The starting design is a 124-residue nanobody that sits against a mostly helical surface of its target, a DUF1318 domain-containing protein from a Novosphingobium species. Nothing here is measured: every structure and every effect on binding is a computed prediction.

Target sequence: MKGLAYAAGVLLLSAAPCAAATGDKLDQASVARAMYKGAVTTAMKLKRLMLKGQICGVLSQDEATIIQVNADALIAGEATQLSSADADWARSYREGVSDGAFRSADPADERSDEACRRFAAPGGPLGKIRTWTDKPIDENGIRLSPRTLP

Starting design: QVQLVESGGGLVQTGDSLRLSCAASGRTFSIGSMGWFRQAPGKERELVAAINLLLGKTYYADFAKGRFTISRDNAKNMLYLRMSSLKPEDTAVYYCAATDLSIIPPDPRDYLYWGQGTQVTVSS

Computed backbone of the complex, before any changes:
């Protein structure tokens, strides 16, 4: 076997899915599950940082609302690519990430003036999570999945 | 290990009030949503009321508006449902549930953690 090799390695460099373009259902399902995992972990990271911003008093309720809506929308968007057979797996994955994020003391609960200043500093986490407030979040401005909105 | 445990159900008469409690344990619940579902015999499980855990925004099903109040005690990790002006059609098993989703989902399949349920029976 060539290493990662010239065909597979080129696809990795171009970020193209390798055999998924040929209609392989197993490869497509594996890609959909990988994308779902990424969405769930990203959404949880955003929400934990958002909690820190609230605790530090540097993130408004309106900003926190927008971030929560957009984080949920990220999960919902990737969920549309899963088959119904993956529903129990998807719920279990979200449960595992949720459990892991809050099993021990939550680092987002730290409230020292220094920790909050680092959080809010230029190039720090506050500025990064604020990029998730740049888009409209109402039903007219964000096409949210019916599964995530009443 | 996350656990949700309901209590406070029972047999009451039409017009009575009842407070359901849900004790949550095994982690801190500071993000996402929690709520109450109910299931009457032969019917699908339906959302009664829910609350966003960070911002405190609440949702009530139409049948619950004006009669039921959801509330939370963050320090004790407790969720409550005060039910007043109870009617026979409120007879159901009531479940506490929690989700990582912040926009309150109406679909029970979006909830990650469930209690065992507590029976509420409202007699004429």
């Amino acid at each position: 076997m060539k290493g990662l090799a010239y065909a597979a390695g080129v696809l990795l460099l171009s970020a193209a899915p390798c055999a998924a373009a040929t209609g392989d259902k197993l490869d497509q399902a594996s890609v959909a599950r990988a994308m779902y995992k990424g969405a769930v972990t990203t959404a949880m990271k955003l929400k934990r940082l958002m909690l820190k911003g609230q605790i530090c008093g540097v993130l408004s309720q309106d900003e926190a609302t927008i971030i929560q809506v957009n984080a949920d929308a990220l999960i919902a968007g990737e969920a549309t690519q899963l088959s119904s057979a993956d529903a129990d797996w998807a719920r279990s994955y979200r449960e595992g990430v949720s459990d892991g994020a809050f099993r021990s003391a939550d680092p987002a609960d730290e409230r020292s003036d220094e920790a909050c200043r680092r959080f809010a500093a230029p190039g720090g986490p506050l500025g990064k999570i604020r990029t998730w407030t740049d888009k409209p979040i109402d039903e007219n401005g964000i096409r949210l999945s019916p599964r995530t909105l009443p | 290990q996350v656990q949700l445990v309901e209590s406070g159900g029972g047999l009451v008469q039409t017009g009575d009030s009842l407070r359901l409690s849900c004790a949550a344990s095994g982690r801190t619940f500071s993000i996402g949503s929690m709520g109450w579902f109910r299931q009457a015999p032969g019917k699908e499980r339906e959302l009664v009321a829910a609350i966003n855990l960070l911002l405190g925004k609440t949702y009530y099903a139409d049948f619950a508006k004006g009669r039921f109040t959801i509330s939370r005690d963050n320090a004790k990790n407790m969720l409550y449902l005060r039910m007043s002006s109870l009617k026979p059609e409120d007879t159901a098993v009531y479940y506490c549930a929690a989700t990582d989703l912040s926009i309150i989902p109406p679909d029970p399949r979006d909830y990650l953690y469930w209690g065992q349920g507590t029976q509420v029976t409202v007699s004429s």

Numbering is sequential along each chain, not by an antibody scheme, and residues are the binder's unless marked as the target's. CDR3 supplies much of the interface. Asp100 forms a salt bridge with target Arg94, Ser102 hydrogen bonds to target Lys47 and Gln68, and Leu101 and Ile103 rest against target Asp72. Further along, Leu112 lies on target Arg91 and Arg94, and Tyr113 hydrogen bonds to target Ser98 and Asp99. In CDR1, Arg27 and Ile31 both meet target Phe102. In CDR2, Asn52 hydrogen bonds to target Gln68, while Leu54 and Leu55 cover target Met50, Gln61 and Thr65.

The Ile103 to Leu candidate is a keeper, predicted to bind the target better. Leucine makes the same CDR3 contacts as isoleucine, lying against target Val69 and Asp72 with a backbone hydrogen bond to the latter. Over in CDR1, Ser30 now touches target Leu51. Moving the side chain's branch away from the backbone may let the loop settle more comfortably, though the local contacts do not explain the gain. This becomes the working design.

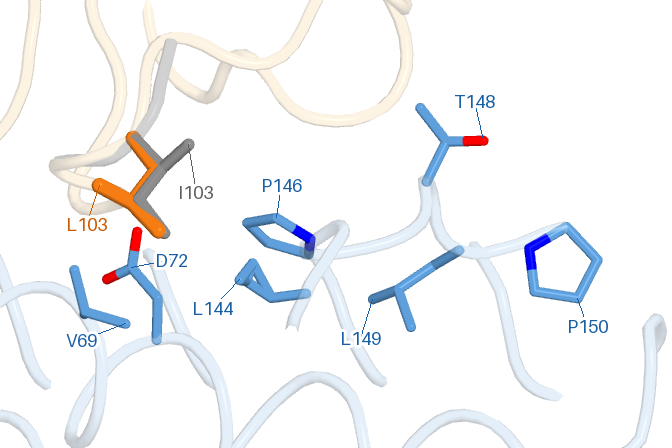
Ile103 to Leu, with the old side chain in gray, the new one in orange, and target residues including Val69, Asp72 and Leu149 in blue. Here and below, any dashes link polar atoms that lie close in one sampled model; the discussion ignores those that don't recur across predictions.

For Gly26 to Asn with Tyr111 to Trp, the computed verdict is detrimental. Gly26 in CDR1 only grazes target Arg103, and asparagine finds no lasting partner. Position 111 in CDR3 just brushes target Arg91 with either ring. The losses come elsewhere: Thr99 gives up a hydrogen bond to target Arg94, and Leu112 leaves target Arg91. Either replacement might disturb loop shape from the edge of the interface, and neither is kept.

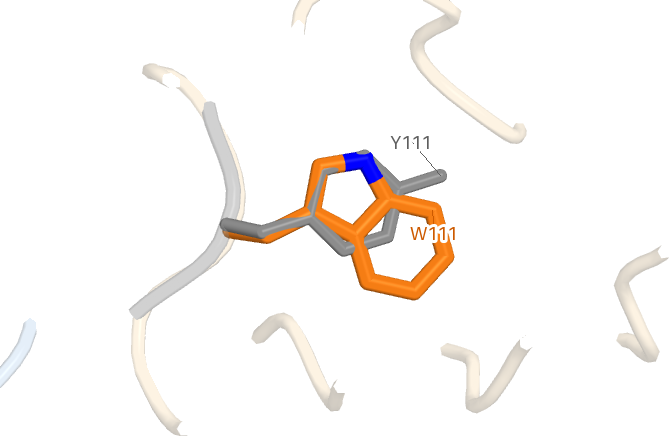
Tyr111 to Trp, with no target residue near enough to draw.

Following Ile31 to Val and Tyr111 to Thr, the binder is expected to hold the target far less tightly. Ile31 spans target Lys47, Leu51 and Phe102, whereas valine here reaches only the phenylalanine. Thr111 stays as marginal as the tyrosine. Ser102 loses its bond to target Lys47 and Leu103 slips off target Val69, and gains such as a salt bridge from Arg27 to target Asp99 do not compensate. The shorter side chain at 31 could be responsible, or the lost ring could have supported CDR3. Both replacements are discarded.

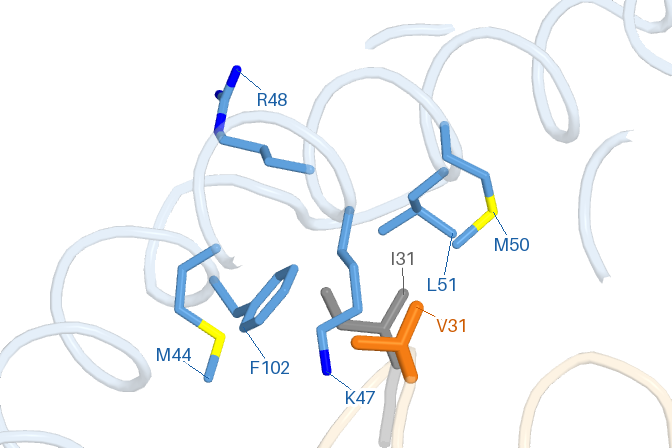
Ile31 to Val among target Lys47, Met50, Leu51 and Phe102.

The Leu103 to Trp candidate is one to drop, with much worse predicted binding. Tryptophan still touches target Asp72 but loses both the backbone hydrogen bond to it and the contact with target Val69. Ser102 also lets go of target Lys47, Leu54 of target Gln54, and Leu112 of target Arg91. The indole is probably too bulky to sit where leucine does, and shifts the binder more widely.

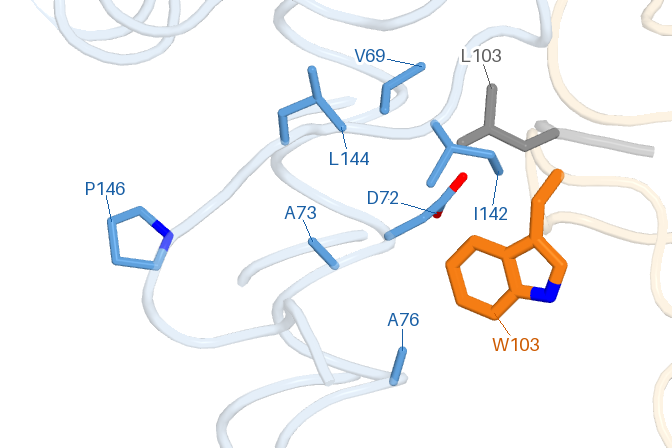
Leu103 to Trp beside target Val69, Asp72, Ala73 and Ala76.

On Ser102 to Gln, the modelled verdict is severely detrimental. Serine hydrogen bonds to target Lys47 and Gln68 and has a backbone hydrogen bond with target Asp72. With glutamine, the binder cannot be placed reliably at all. Because this is a lone replacement, the effect belongs to position 102. Glutamine is polar too, so the likely trouble is its length in a space suited to a small hydroxyl.

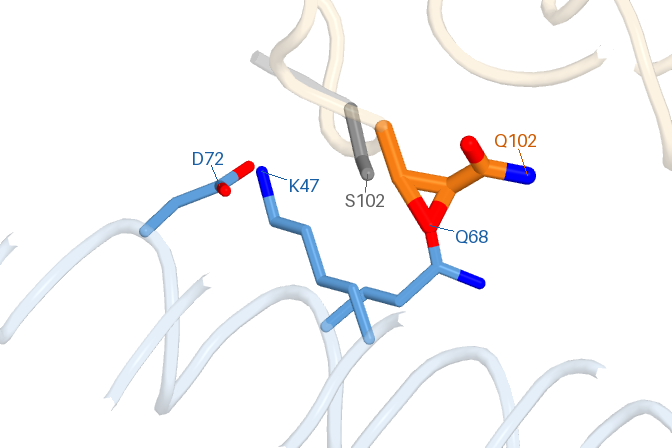
Ser102 to Gln with target Lys47, Gln68 and Asp72.

After Thr99 to Asp and Leu103 to Ile, the binder is predicted to bind far more weakly. In the working design, Thr99 hydrogen bonds to target Arg94 and Leu103 sits on target Val69 and Asp72. The candidate has no dependable binding arrangement. Restoring Ile103 undoes the earlier gain and leaves Asp99 as the only difference from the start, which points to the aspartate for the further damage. A second carboxylate beside Asp100 may be hard to accommodate, even near an arginine.

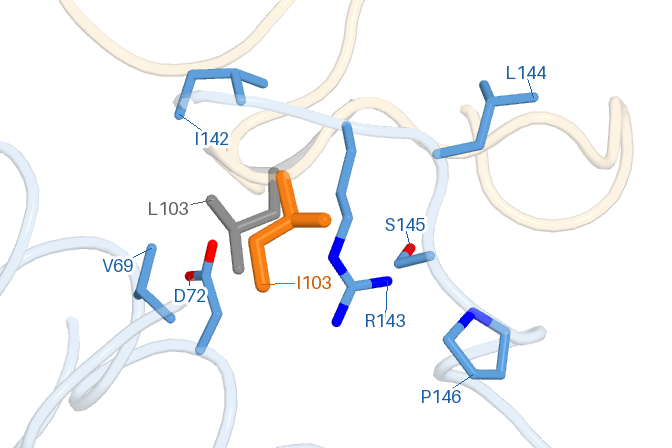
Leu103 to Ile near target Val69, Asp72 and Leu144.

The candidate with Arg109 to Asn and Leu112 to Asp is dropped, as its computed binding is far worse. Beforehand, Arg109 has a backbone hydrogen bond with target Arg91, and Leu112 lies across target Arg91, Arg94 and Glu95. Afterwards the binder's position is too uncertain to assign contacts. Those charged target side chains have nonpolar stems that leucine can cover and aspartate probably cannot, although the two CDR3 replacements are not separated here.

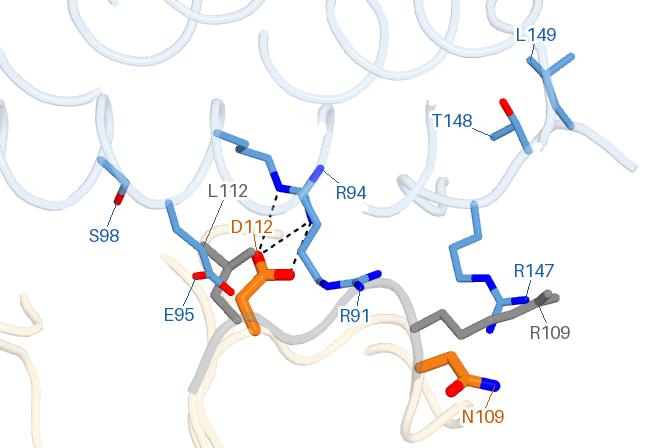
Leu112 to Asp and Arg109 to Asn, with target Arg91, Arg94, Glu95 and Ser98.

Arg27 to Tyr is evaluated alone, and the predicted effect is detrimental. Arginine both rests on target Phe102 and hydrogen bonds to target Ser98, while tyrosine retains only the ring contact. Thr28 gains packing with target Phe102 and Ile31 with target Arg48, but Leu112 loses target Arg91. The added packing seems a poor exchange for arginine's polar reach, and Arg27 stays.

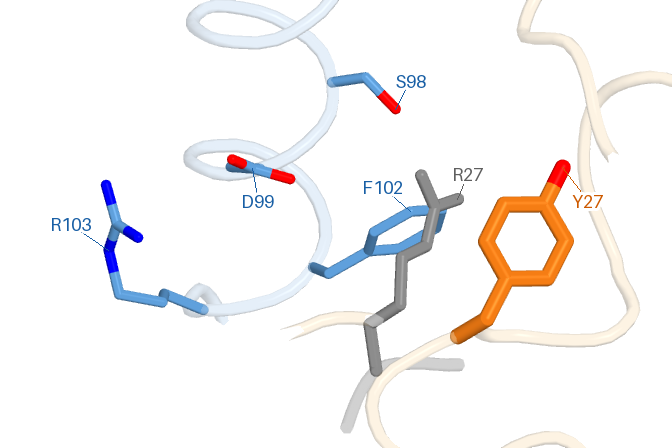
Arg27 to Tyr alongside target Ser98, Asp99, Phe102 and Arg103.

With Asp100 to Leu and Leu103 to Ile, the binder is expected to bind much less tightly. Asp100 normally lies against target Arg94, pairs with its charge, and has a backbone hydrogen bond with target Lys47. This candidate yields no trustworthy complex. With Ile103 restored, it is simply the starting design carrying Leu100, so losing the charge pair is a plausible cause beyond the cost of giving up Leu103.

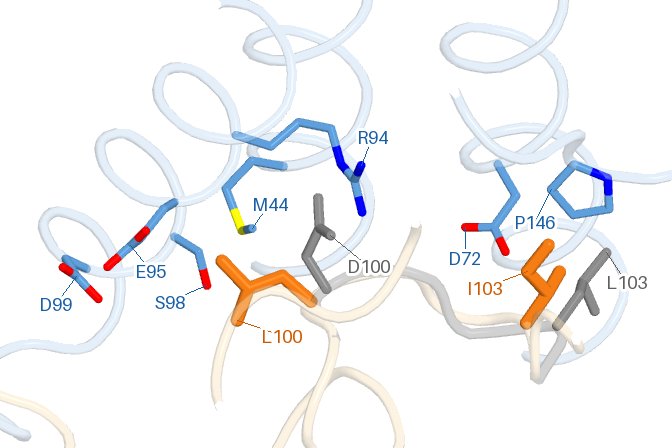
Asp100 to Leu and Leu103 to Ile, laid onto the working design's pose near target Met44, Asp72 and Arg94.

The Asn52 to Ser and Arg109 to Asn candidate is set aside, modelled as binding far worse. Serine loses the hydrogen bond to target Gln68 and finds no stable substitute, whereas Asn109 preserves the backbone bond with target Arg91. Nearby in CDR2, Leu54 picks up target Gln61 and Gln68 as Leu55 loses target Gln61, and Tyr113 also leaves target Glu95. The contacts suggest that serine is too short at 52, without clearing the replacement at 109.

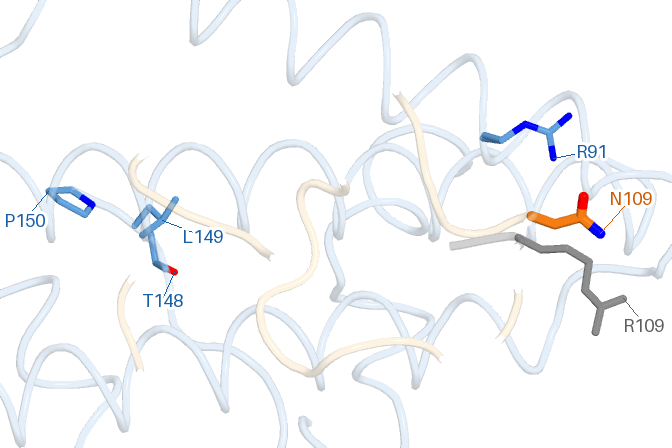
Arg109 to Asn with target Arg91, Thr148, Leu149 and Pro150.

For Arg109 to Ser with Leu112 to Asn, the prediction is strongly detrimental. No clear placement emerges, so neither the backbone bond at 109 nor the packing over target Arg91, Arg94 and Glu95 can be followed. A neutral polar residue at 112 fails much as the charged one does, consistent with a need for hydrophobic cover. Both candidates also remove Arg109, however, so the cause stays unresolved.

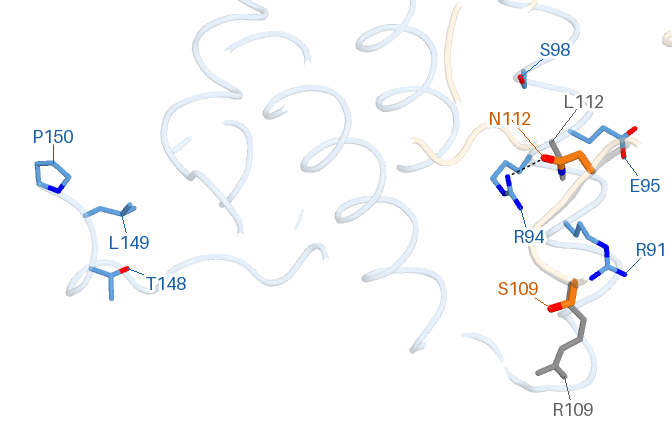
Leu112 to Asn and Arg109 to Ser near target Arg91, Arg94, Glu95 and Leu149.

Following Asp100 to Tyr and Leu112 to Phe, predicted binding is far weaker. Both original residues contact target Arg94, and with two aromatic rings in their place the binder has no well-defined seat. Tyrosine cannot form the salt bridge, and the rings may crowd the arginine. Whether Phe112 alone would be tolerated is unknown.

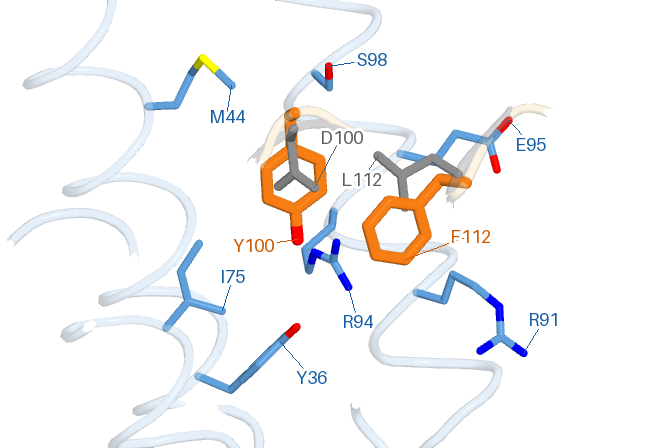
Asp100 to Tyr and Leu112 to Phe, overlaid on the working design's pose with target Met44, Ile75, Arg91 and Arg94.

The candidate carrying Ile31 to Glu and Asp100 to Gln is rejected, with much poorer computed binding. Its orientation on the target is unresolved. Glutamate brings a charge to where isoleucine meets the nonpolar target Leu51 and Phe102, while glutamine removes the charge that pairs with target Arg94. Either could account for the loss.

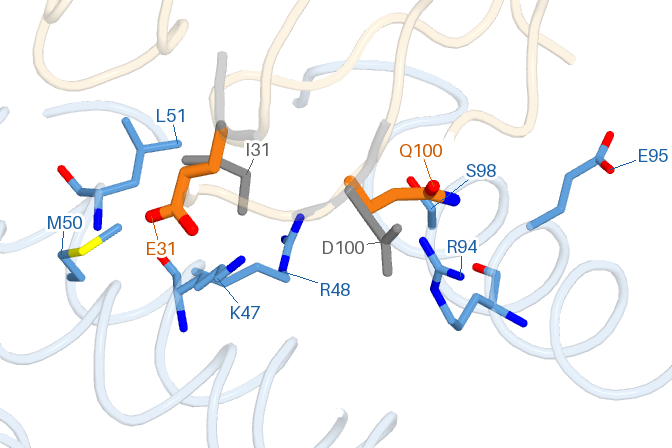
Ile31 to Glu and Asp100 to Gln, superposed on the working design's pose beside target Lys47, Leu51 and Arg94.

On Thr28 to Asp with Ile31 to Val, the computed verdict is beneficial. Asp28 keeps the backbone-to-backbone hydrogen bond with target Phe102 and now also leans against that residue. Val31 holds target Lys47, Leu51 and Phe102 and adds target Met50. Arg27 gains a salt bridge to target Asp99, and Asp100 reaches target Met44. CDR1 appears to nestle more closely. Valine loses contacts when paired with Thr111, so its fit seems to depend on context, and the credit goes to the pair. Both replacements join Leu103 in the working design.

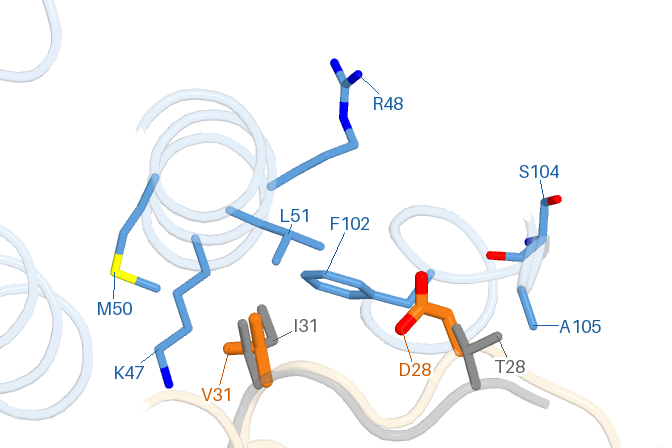
Ile31 to Val and Thr28 to Asp, with target Lys47, Met50, Leu51 and Phe102.

After Leu54 to Ile and Asp100 to Glu, the binder is expected to hold on far less tightly. Leu54 covers target Met50 and Gln54, and Asp100 touches target Met44 as well as its salt-bridge partner. Although both replacements are conservative, the candidate settles into no credible position. Glutamate may carry the charge too far out, or isoleucine's earlier branch may fit CDR2 poorly. Neither is carried forward.

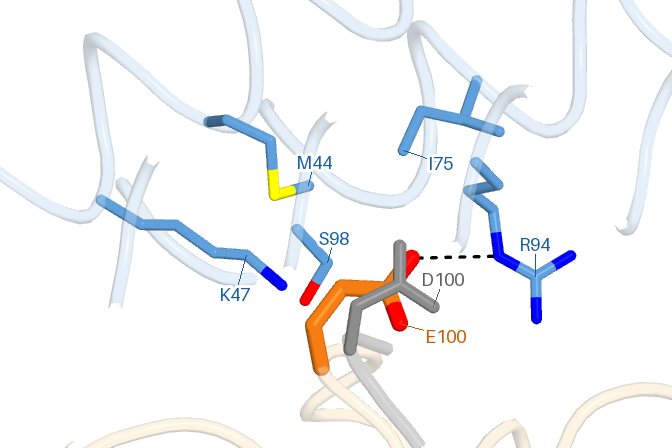
Asp100 to Glu among target Met44, Lys47, Ile75 and Arg94.

The Val31 to Ile and Asn52 to His candidate is a drop, predicted to bind far worse. Isoleucine retains target Lys47 and Phe102 but loses target Met50 and Leu51, and histidine merely skims target Gln68 where asparagine hydrogen bonds to it. Leu54 leaves target Gln54, Leu55 leaves target Ala64, and Ser102 loses its bond to target Lys47, while Leu103 gains target Ser145. The larger side chains may together push CDR1 and CDR2 out of register.

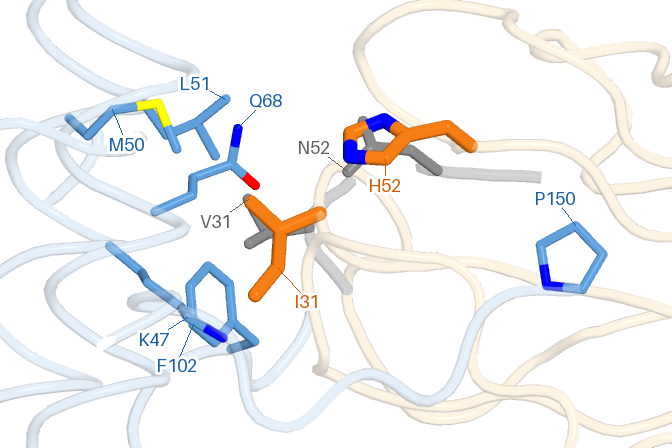
Val31 to Ile and Asn52 to His near target Lys47, Met50, Leu51, Gln68 and Phe102.

The best design overall carries Thr28 to Asp, Ile31 to Val and Ile103 to Leu. It is predicted to bind far better than the start, and its interface is modelled with confidence.

Final design: QVQLVESGGGLVQTGDSLRLSCAASGRDFSVGSMGWFRQAPGKERELVAAINLLLGKTYYADFAKGRFTISRDNAKNMLYLRMSSLKPEDTAVYYCAATDLSLIPPDPRDYLYWGQGTQVTVSS

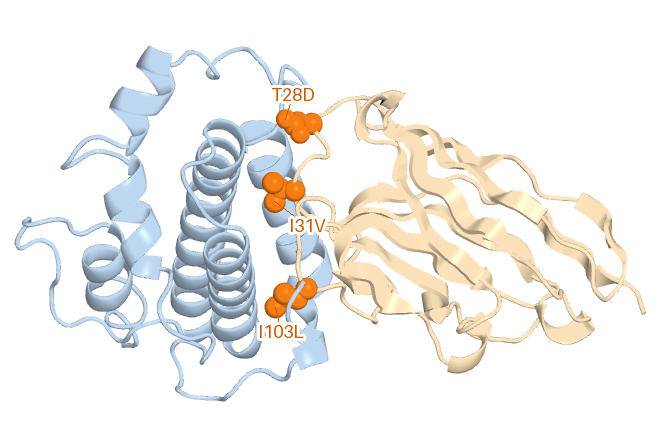
The whole final complex, with the target in pale blue, the binder in pale orange, and the side chains of Asp28, Val31 and Leu103 as orange spheres.

Against this target, the predictions favor a CDR3 with short, closely placed polar side chains: Thr99 and Asp100 for target Arg94, and Ser102 for target Lys47 and Gln68. Around them they favor medium aliphatic residues, with Leu103 on target Val69 and Asp72 and Leu112 across target Arg91, Arg94 and Glu95. In CDR1 they prefer Arg27, reaching target Ser98 and Asp99, and the combination of Asp28 and Val31 around target Phe102, with the valine also covering target Met50 and Leu51. In CDR2 they favor keeping Asn52 for target Gln68 and the leucines at 54 and 55 for packing.

The clearest things to avoid are a long side chain like glutamine at 102, a bulky ring at 103 and tyrosine at 27, each tested alone. Paired replacements also argue against aspartate at 99, changing Asp100 or Asn52, a charge at 31 and a polar residue at 112, though several of these share the blame with a partner. The predicted gains come from small adjustments that leave the central hydrogen bonds and salt bridge in place.